User: The target is a bacterial cold-shock protein.

Target sequence: MSQGTVKWFNPAKGYGFITPDEGGTDVFVHFSALDASLTRNGERNLAEGQRVEFQIISGQKGPQAEQVQLV

Starting nanobody, numbered sequentially along the chain: EVQLVESGGGLVQPGRSLTLSCAASGFTISDYFLGWYRQAPGKQRELVAAIFDSFLYYADSVKGRFTISRDNAKNSIYLQMNSLRPEDTALYYCAANGVEEGGRDYWGQGTQVTVSS

Here is the predicted structure of the unmutated complex.
């Protein structure tokens, strides 16, 4: 599991980016990758500055997050 | 001029298939978060399927029946809809969303899909 800080997340669009603690390219995150425990008012969202842990999957245009949970 | 133009909608019987197409002009789709949305009368618009790079998303209600794809050479996005149900009746829109914070969004005008006996 990697750790990082949410750089931004747009609730209306359902995605954003995480700044990984180990450096490198910001990590794409979609609401569908968020653990169900992150559900608030029926929506899974993140907020800027939240500390998270996640698995990284490599994409052609950069890393993507899965299994995202609060630290 | 930036445009997204949907096509392929129509009236079909339950259990049949349709393929929706979305042709983009004025921008290159490969750099965008690409999605198909739908809106039924009296309902909120919902994301049905999305593709960004290697990332894929499907709403639970369509998982296993719908497939999103893209053809970067044709600058087009597709939605294969199999085993259609009356509950899939809606106006279907394609969209391209910028992946930068505050990035631009483009929407098509929509294509109607009606599933009825």
């Amino acid at each position: 599991m990697s750790q990082g800080t949410v750089k931004w997340f747009n609730p209306a669009k359902g995605y954003g980016f995480i700044t990984p603690d180990e450096g490198g390219t910001d990590v794409f995150v979609h609401f569908s990758a968020l653990d169900a425990s992150l559900t608030r008012n029926g929506e899974r969202n993140l907020a800027e500055g939240q500390r998270v842990e996640f698995q990284i999957i490599s994409g052609q245009k950069g890393p993507q997050a899965e299994q995202v949970q609060l630290v | 001029e930036v445009q997204l133009v949907e096509s392929g909608g129509g009236l079909v019987q339950p259990g049949r298939s349709l393929t929706l197409s979305c042709a983009a002009s004025g921008f290159t789709i490969s750099d965008y978060f690409l999605g198909w949305y739908r809106q039924a009368p009296g309902k909120q618009r919902e994301l049905v399927a999305a593709i960004f790079d290697s990332f894929l998303y499907y709403a639970d209600s369509v998982k296993g029946r719908f497939t999103i794809s893209r053809d970067n050479a044709k600058n087009s996005i597709y939605l294969q809809m199999n085993s259609l149900r009356p509950e899939d009746t809606a106006l279907y829109y394609c969209a391209a969303n910028g992946v930068e914070e505050g990035g631009r969004d483009y929407w098509g005008q929509g294509t109607q899909v009606t599933v009825s006996s």

Expert: The structures and binding effects that follow, however plausible, are computed rather than measured.

User: For the first trial, rate methionine in place of Glu101 as a modification to the binder.

Expert: Very harmful to binding, most likely. Glu101, in the binder's CDR3 loop, rests against the target's Trp8, and with methionine the complex has no reliable predicted arrangement. Methionine could also lie against an aromatic ring, so glutamate's charge or polarity may matter here. The starting design remains the parent sequence.

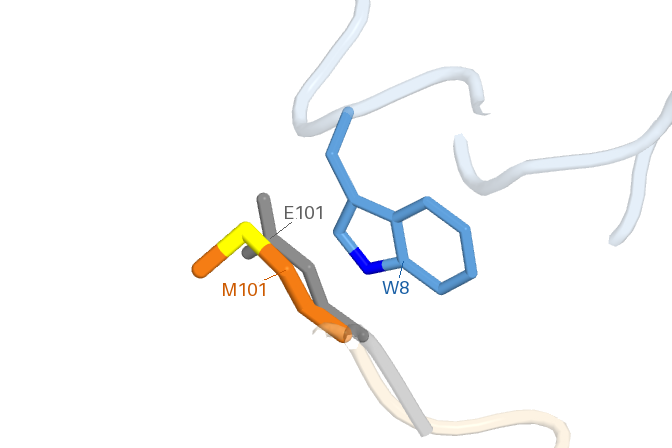
Methionine in place of Glu101 beside target Trp8, with the old side chain gray, the new one orange and the target's residues blue. Throughout, dashed lines are the polar contacts of just the one model drawn; some don't hold up in repeat predictions, and the text doesn't count them.

User: How would binding shift if the binder took on tyrosine in place of Phe33?

Expert: It would probably strengthen. Phe33, in CDR1, sits against the target's Tyr15, Phe28 and His30, an aromatic patch on its strands. Tyrosine keeps that packing and adds a hydrogen bond to His30, which plausibly explains the gain. Tyr33 joins the parent sequence.

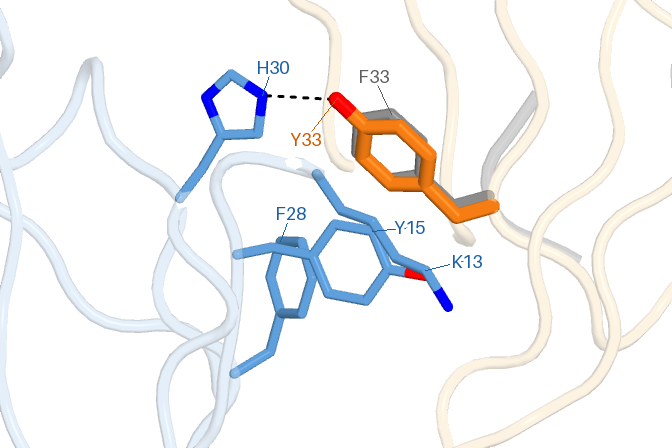
Tyrosine in place of Phe33, with target Lys13, Tyr15, Phe28 and His30.

User: Is binding diminished in the variant with methionine in place of Phe52 and threonine in place of Tyr57?

Expert: Yes, greatly diminished in the prediction. In the binder's CDR2, Phe52 meets the target's Phe28, while Tyr57 covers its His30, Phe31 and Ser32. With both rings gone, the binder cannot be placed with confidence. Lost packing is a likely cause, but this trial cannot divide the blame, and neither substitution is kept.

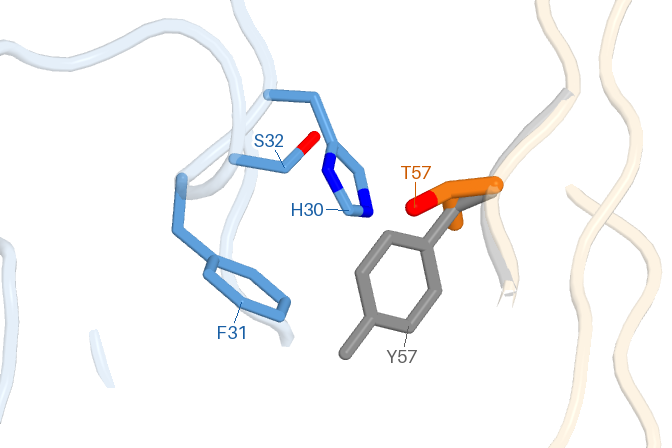
Threonine in place of Tyr57, laid onto the parent's pose, with target His30, Phe31 and Ser32.

User: Does threonine in place of Tyr33 leave binding intact?

Expert: No, it is predicted to impair binding severely. Tyr33 spans the target's Tyr15, Phe28 and His30 and hydrogen-bonds to the histidine, whereas the variant yields no dependable complex. Threonine also has a hydroxyl, but is presumably too short to stand in for the ring. Tyr33 stays.

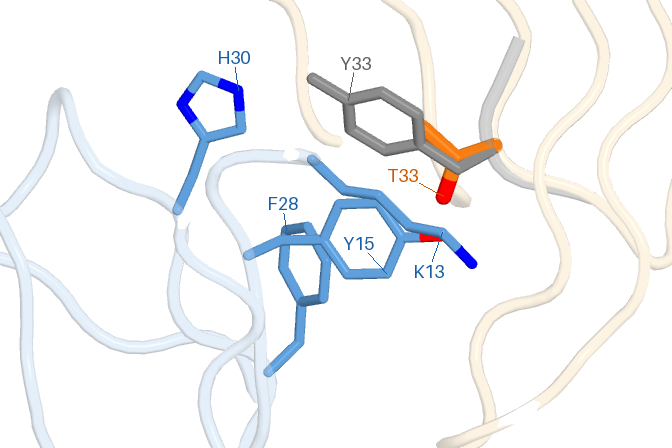
Threonine in place of Tyr33, overlaid on the parent's pose, with target Tyr15, Phe28 and His30.

User: Is binding gained or reduced with asparagine in place of Tyr57?

Expert: Sharply reduced, by the prediction. Tyr57 lies across the target's His30 and the helical Phe31 and Ser32; with asparagine, the binder's placement becomes uncertain. A small polar amide probably cannot cover that surface as a broad ring does. The parent sequence keeps Tyr57.

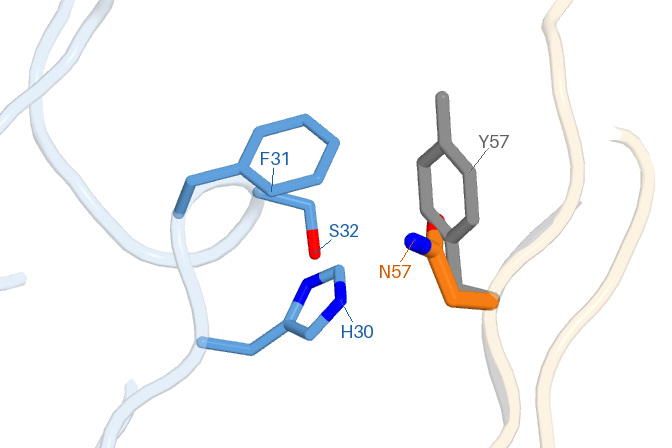
Asparagine in place of Tyr57, laid onto the parent's pose, with target His30, Phe31 and Ser32.

User: Explain briefly how leucine in place of Phe52, with serine in place of Glu100, changes binding.

Expert: The pair badly erodes predicted binding. Leu52 still meets the target's Phe28, and Ser100 in CDR3 only grazes its Trp8, as glutamate does. Nearby, however, the binder's Ser54 loses its hydrogen bond to the target's Gln64. Leucine may seat CDR2 differently, though the two substitutions are not separated here. Both are dropped.

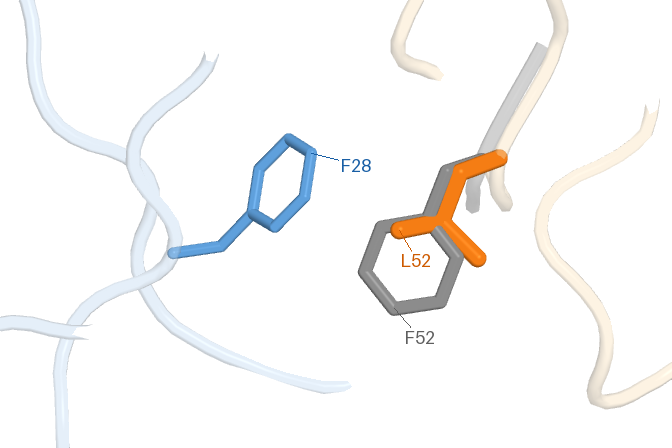
Leucine in place of Phe52, with target Phe28.

User: Rate threonine in place of Ser54 as a modification to the binder.

Expert: Beneficial to binding, most likely. This CDR2 residue hydrogen-bonds to the target's Gln64 either way, but threonine also leans against Gln60 in a target loop. Its extra methyl group seems to add packing while the hydroxyl keeps its role. The parent sequence now carries Tyr33 and Thr54.

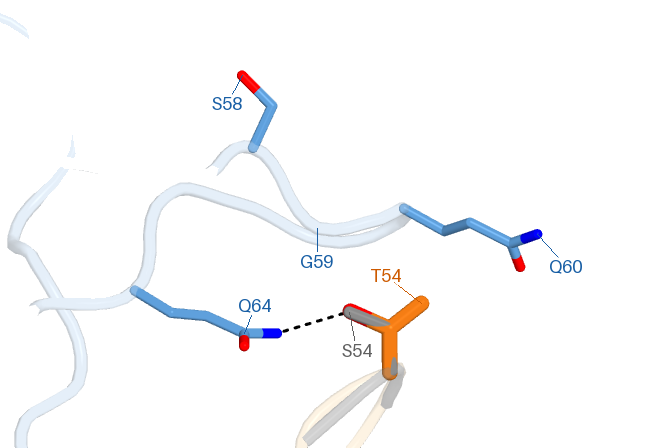
Threonine in place of Ser54, with target Ser58, Gly59, Gln60 and Gln64.

User: How would binding shift with arginine in place of Glu101?

Expert: It would likely weaken a great deal. Glu101 lies against the target's Trp8 and near its similarly charged Glu48, so a positive residue might look attractive. Yet arginine gives no trustworthy bound arrangement. Since methionine also fares poorly, glutamate itself appears to suit this site, for reasons the contacts leave unclear. It stays.

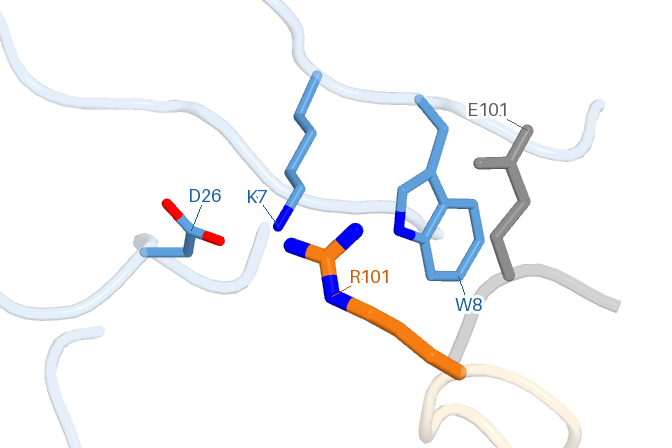
Arginine in place of Glu101, overlaid on the parent's pose, with target Lys7, Trp8 and Asp26.

User: Is binding diminished in the variant with valine in place of Phe52 and aspartate in place of Gly98?

Expert: Yes, predicted binding falls steeply. In the parent sequence, Phe52 contacts the target's Phe28, and the backbone of Gly98 in CDR3 hydrogen-bonds to its Tyr15. How the variant would dock is uncertain. Valine may be too short, or aspartate may disturb the loop; either or both could be responsible. Neither is carried forward.

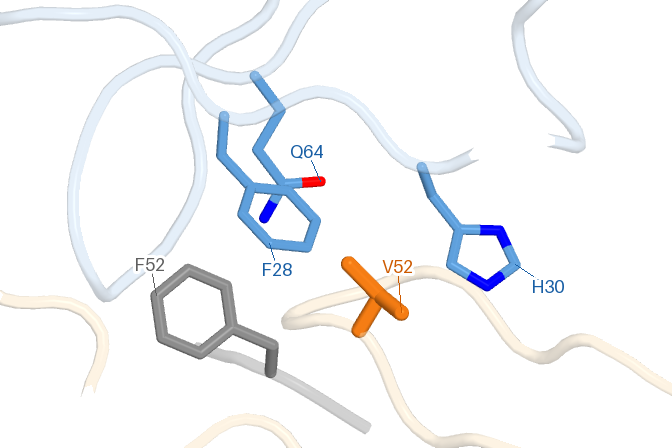
Valine in place of Phe52, with target Phe28, His30 and Gln64.

User: Does tyrosine in place of Asp31, with aspartate in place of Glu100, leave binding intact?

Expert: No, the pair is expected to impair it. Asp31 in CDR1 forms a salt bridge with the target's Lys61, which the uncharged tyrosine merely brushes. Binder position 100 remains in marginal contact with target Trp8, and the binder's framework Leu47 loses its packing against target Phe31. The missing salt bridge is a reasonable suspect, but is not tested alone. The parent sequence stands.

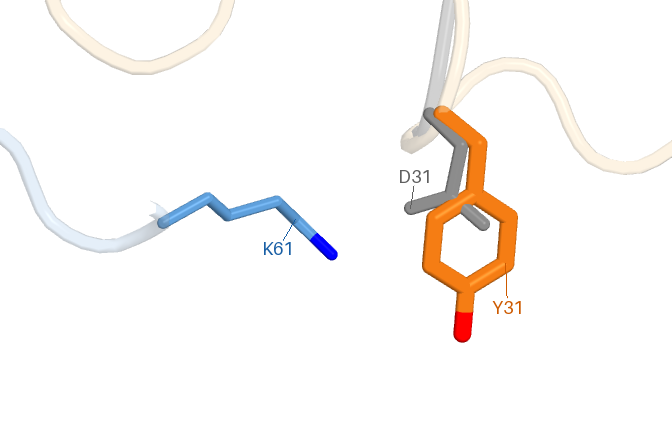
Tyrosine in place of Asp31, with target Lys61.

User: Is binding gained or reduced with arginine in place of Glu100?

Expert: Reduced, as modelled. Glu100 only skims the target's Trp8, and arginine finds no lasting partner. Its binder neighbours change, though: Gly98 loses its backbone hydrogen bond to target Tyr15 and Glu101 comes off Trp8, while Val99 gains contact with Tyr15. A residue with little direct contact may thus still shape its loop. Glu100 is retained.

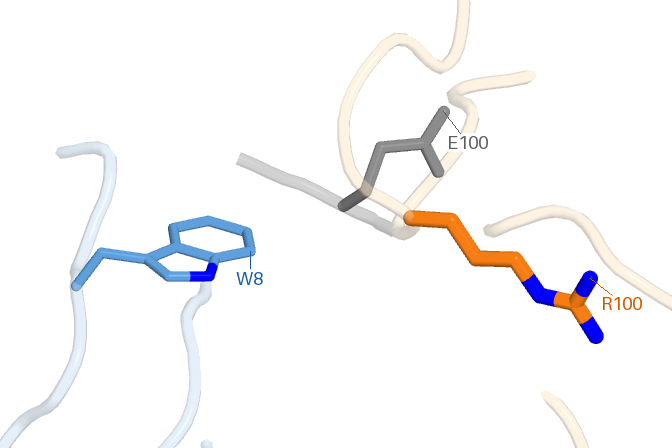
Arginine in place of Glu100, with target Trp8.

User: Explain how tyrosine in place of Phe55 changes binding.

Expert: It heavily erodes computed binding. Phe55 in CDR2 presses against the target's Phe28 and His30. Tyrosine preserves this and adds a hydrogen bond to target Ser32, so the contacts do not explain the loss. The hydroxyl may be crowded or costly to take out of water. Phe55 stays.

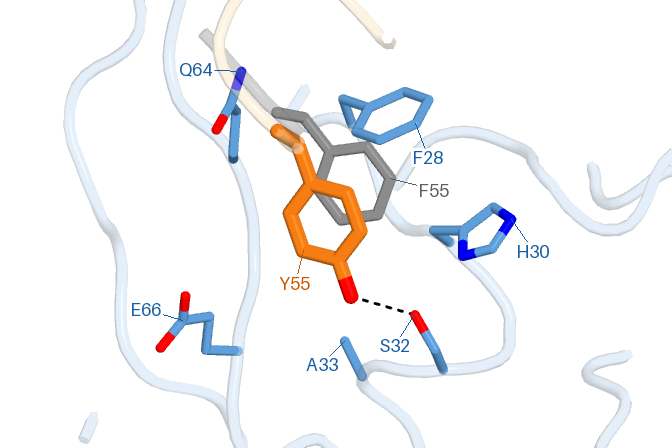
Tyrosine in place of Phe55, with target residues including Phe28, His30 and Ser32.

User: Rate threonine in place of Phe55 as a modification to the binder.

Expert: Very harmful to binding, most likely. The packing against the target's Phe28 and His30 disappears, while Thr55 and the binder's Asp53 each gain a hydrogen bond to target Gln64. Those bonds apparently cannot make up for the ring. Together with the tyrosine result, this suggests a preference for a nonpolar aromatic side chain, and Phe55 is kept.

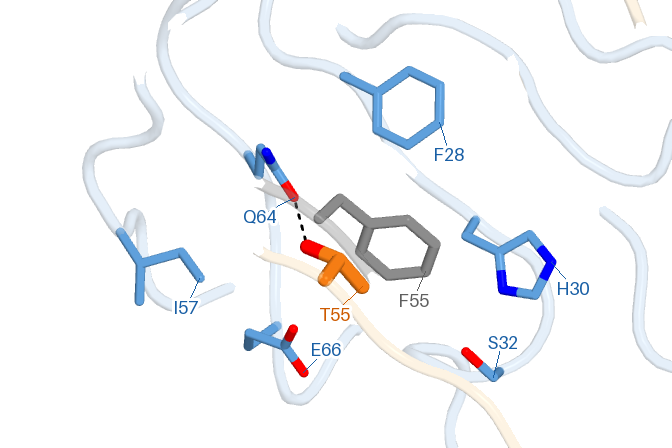
Threonine in place of Phe55, with target residues including Phe28, His30 and Gln64.

User: How would binding shift if the binder took on tyrosine in place of Phe52 and glutamate in place of Gly98?

Expert: It would probably strengthen. Tyr52 meets the target's Phe28 as phenylalanine does, while Glu98 gives up glycine's backbone hydrogen bond and scarcely reaches target Tyr15. These contacts offer no clear reason for the gain, and neither substitution can be credited alone. Both join Tyr33 and Thr54 in the parent sequence.

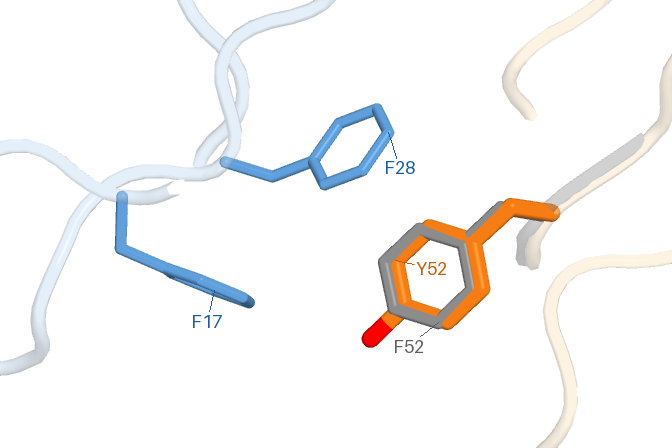
Tyrosine in place of Phe52, with target Phe17 and Phe28.

User: Is binding diminished in the variant with leucine in place of Tyr52?

Expert: Yes, it is predicted to be diminished. Both side chains contact the target's Phe28, so the difference may lie in the fit: a flat ring probably complements that phenylalanine better than a branched aliphatic group. This trial isolates position 52, and Tyr52 stays.

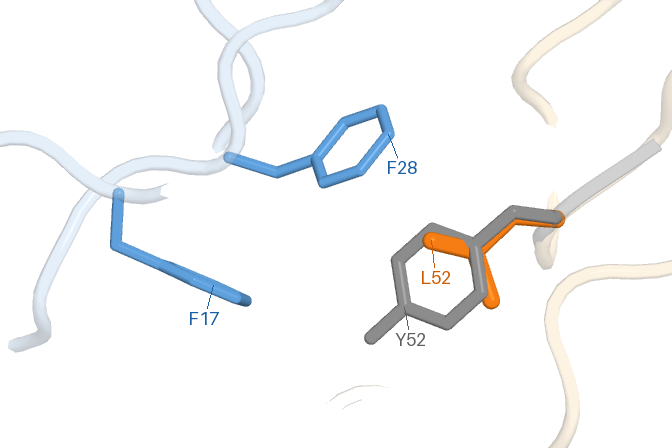
Leucine in place of Tyr52, with target Phe17 and Phe28.

User: Does alanine in place of Tyr33 leave binding intact?

Expert: No, modelled binding is severely impaired. Alanine still touches the target's Tyr15 but loses Phe28 and His30, including the hydrogen bond. The binder's Ser30 gains a backbone hydrogen bond to target Lys61, apparently too little compensation. As with threonine, a small side chain seems unable to span the aromatic patch. Tyr33 remains.

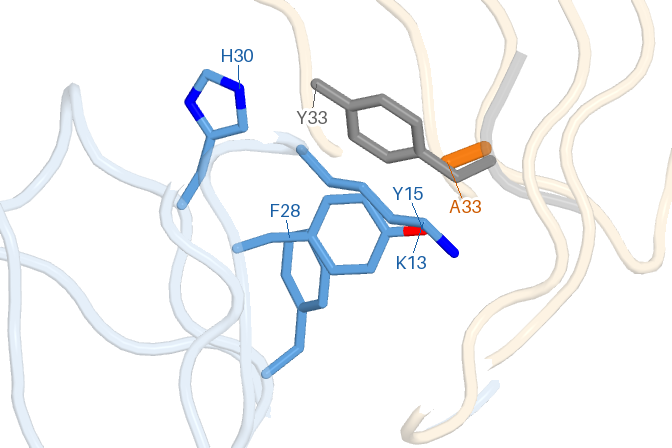
Alanine in place of Tyr33, with target Lys13, Tyr15, Phe28 and His30.

User: Is binding gained or reduced with leucine in place of Tyr57?

Expert: Greatly reduced, according to the prediction. Leucine holds on to the target's His30 but no longer packs against Phe31 or Ser32, and the binder's Leu47 also loses Phe31. With both polar asparagine and nonpolar leucine faring poorly, tyrosine's reach and flat shape are probably what count. The parent sequence is unchanged.

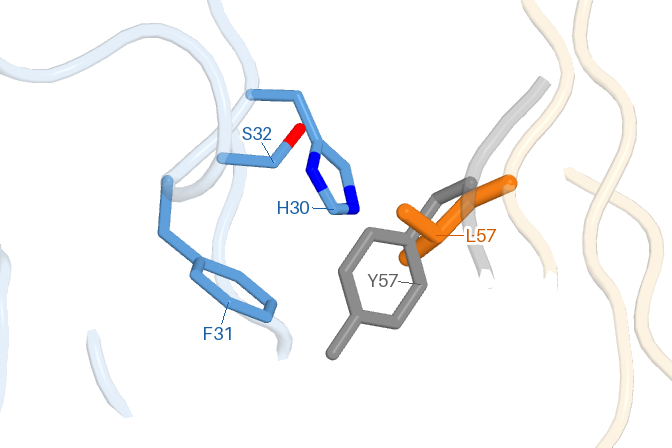
Leucine in place of Tyr57, with target His30, Phe31 and Ser32.

User: Explain briefly how leucine in place of Val99 changes binding.

Expert: It leaves predicted binding about as it is. Val99 in CDR3 rests on the target's Phe17, and the longer leucine also reaches its Tyr15 and Phe28. There seems to be room for the larger side chain, but the wider contact brings no clear benefit. Val99 stays.

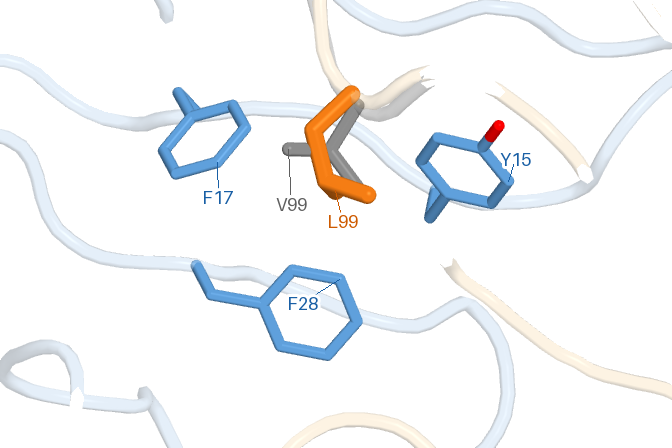
Leucine in place of Val99, with target Tyr15, Phe17 and Phe28.

User: Which design is best overall?

Expert: The one with Tyr33, Tyr52, Thr54 and Glu98. It is predicted to bind far better than the starting design, and its interface is modelled with confidence.

Final sequence: EVQLVESGGGLVQPGRSLTLSCAASGFTISDYYLGWYRQAPGKQRELVAAIYDTFLYYADSVKGRFTISRDNAKNSIYLQMNSLRPEDTALYYCAANEVEEGGRDYWGQGTQVTVSS

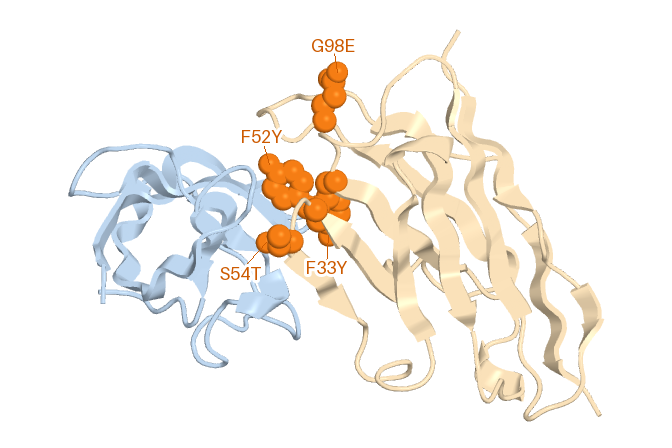
The whole final complex, with the target pale blue, the binder pale orange and the side chains that differ from the start as orange spheres.

User: What does this target want from a binder?

Expert: The predictions favor aromatic rings against the target's aromatic face. The binder's Tyr33 spans Tyr15, Phe28 and His30 and hydrogen-bonds to the histidine. Its Phe55 covers Phe28 and His30, and its Tyr57 extends from His30 to Phe31 and Ser32, with framework Leu47 also against Phe31. At binder position 52, facing Phe28, tyrosine is favored over leucine, though its advantage over phenylalanine is seen only together with Glu98.

Around that core, the favored design is mostly polar. Binder Thr54 combines a hydrogen bond to target Gln64 with packing against Gln60, and binder Asp53 bonds to the backbone of target Gln60 and Lys61. The binder's Asp31 and Asp105 pair with the target's Lys61 and Lys13, respectively. In CDR3, Asn97 meets target Tyr15, valine or leucine at 99 suits target Phe17, and Glu101 lies against target Trp8.

The predictions argue against shrinking the binder's rings at 33, 52, 55 or 57, adding a hydroxyl to Phe55, putting arginine at 100, or replacing Glu101 with methionine or arginine. They favor modest additions that preserve existing packing, judged site by site: the same change from phenylalanine to tyrosine adds a hydrogen bond at both 33 and 55, yet improves predicted binding only at 33.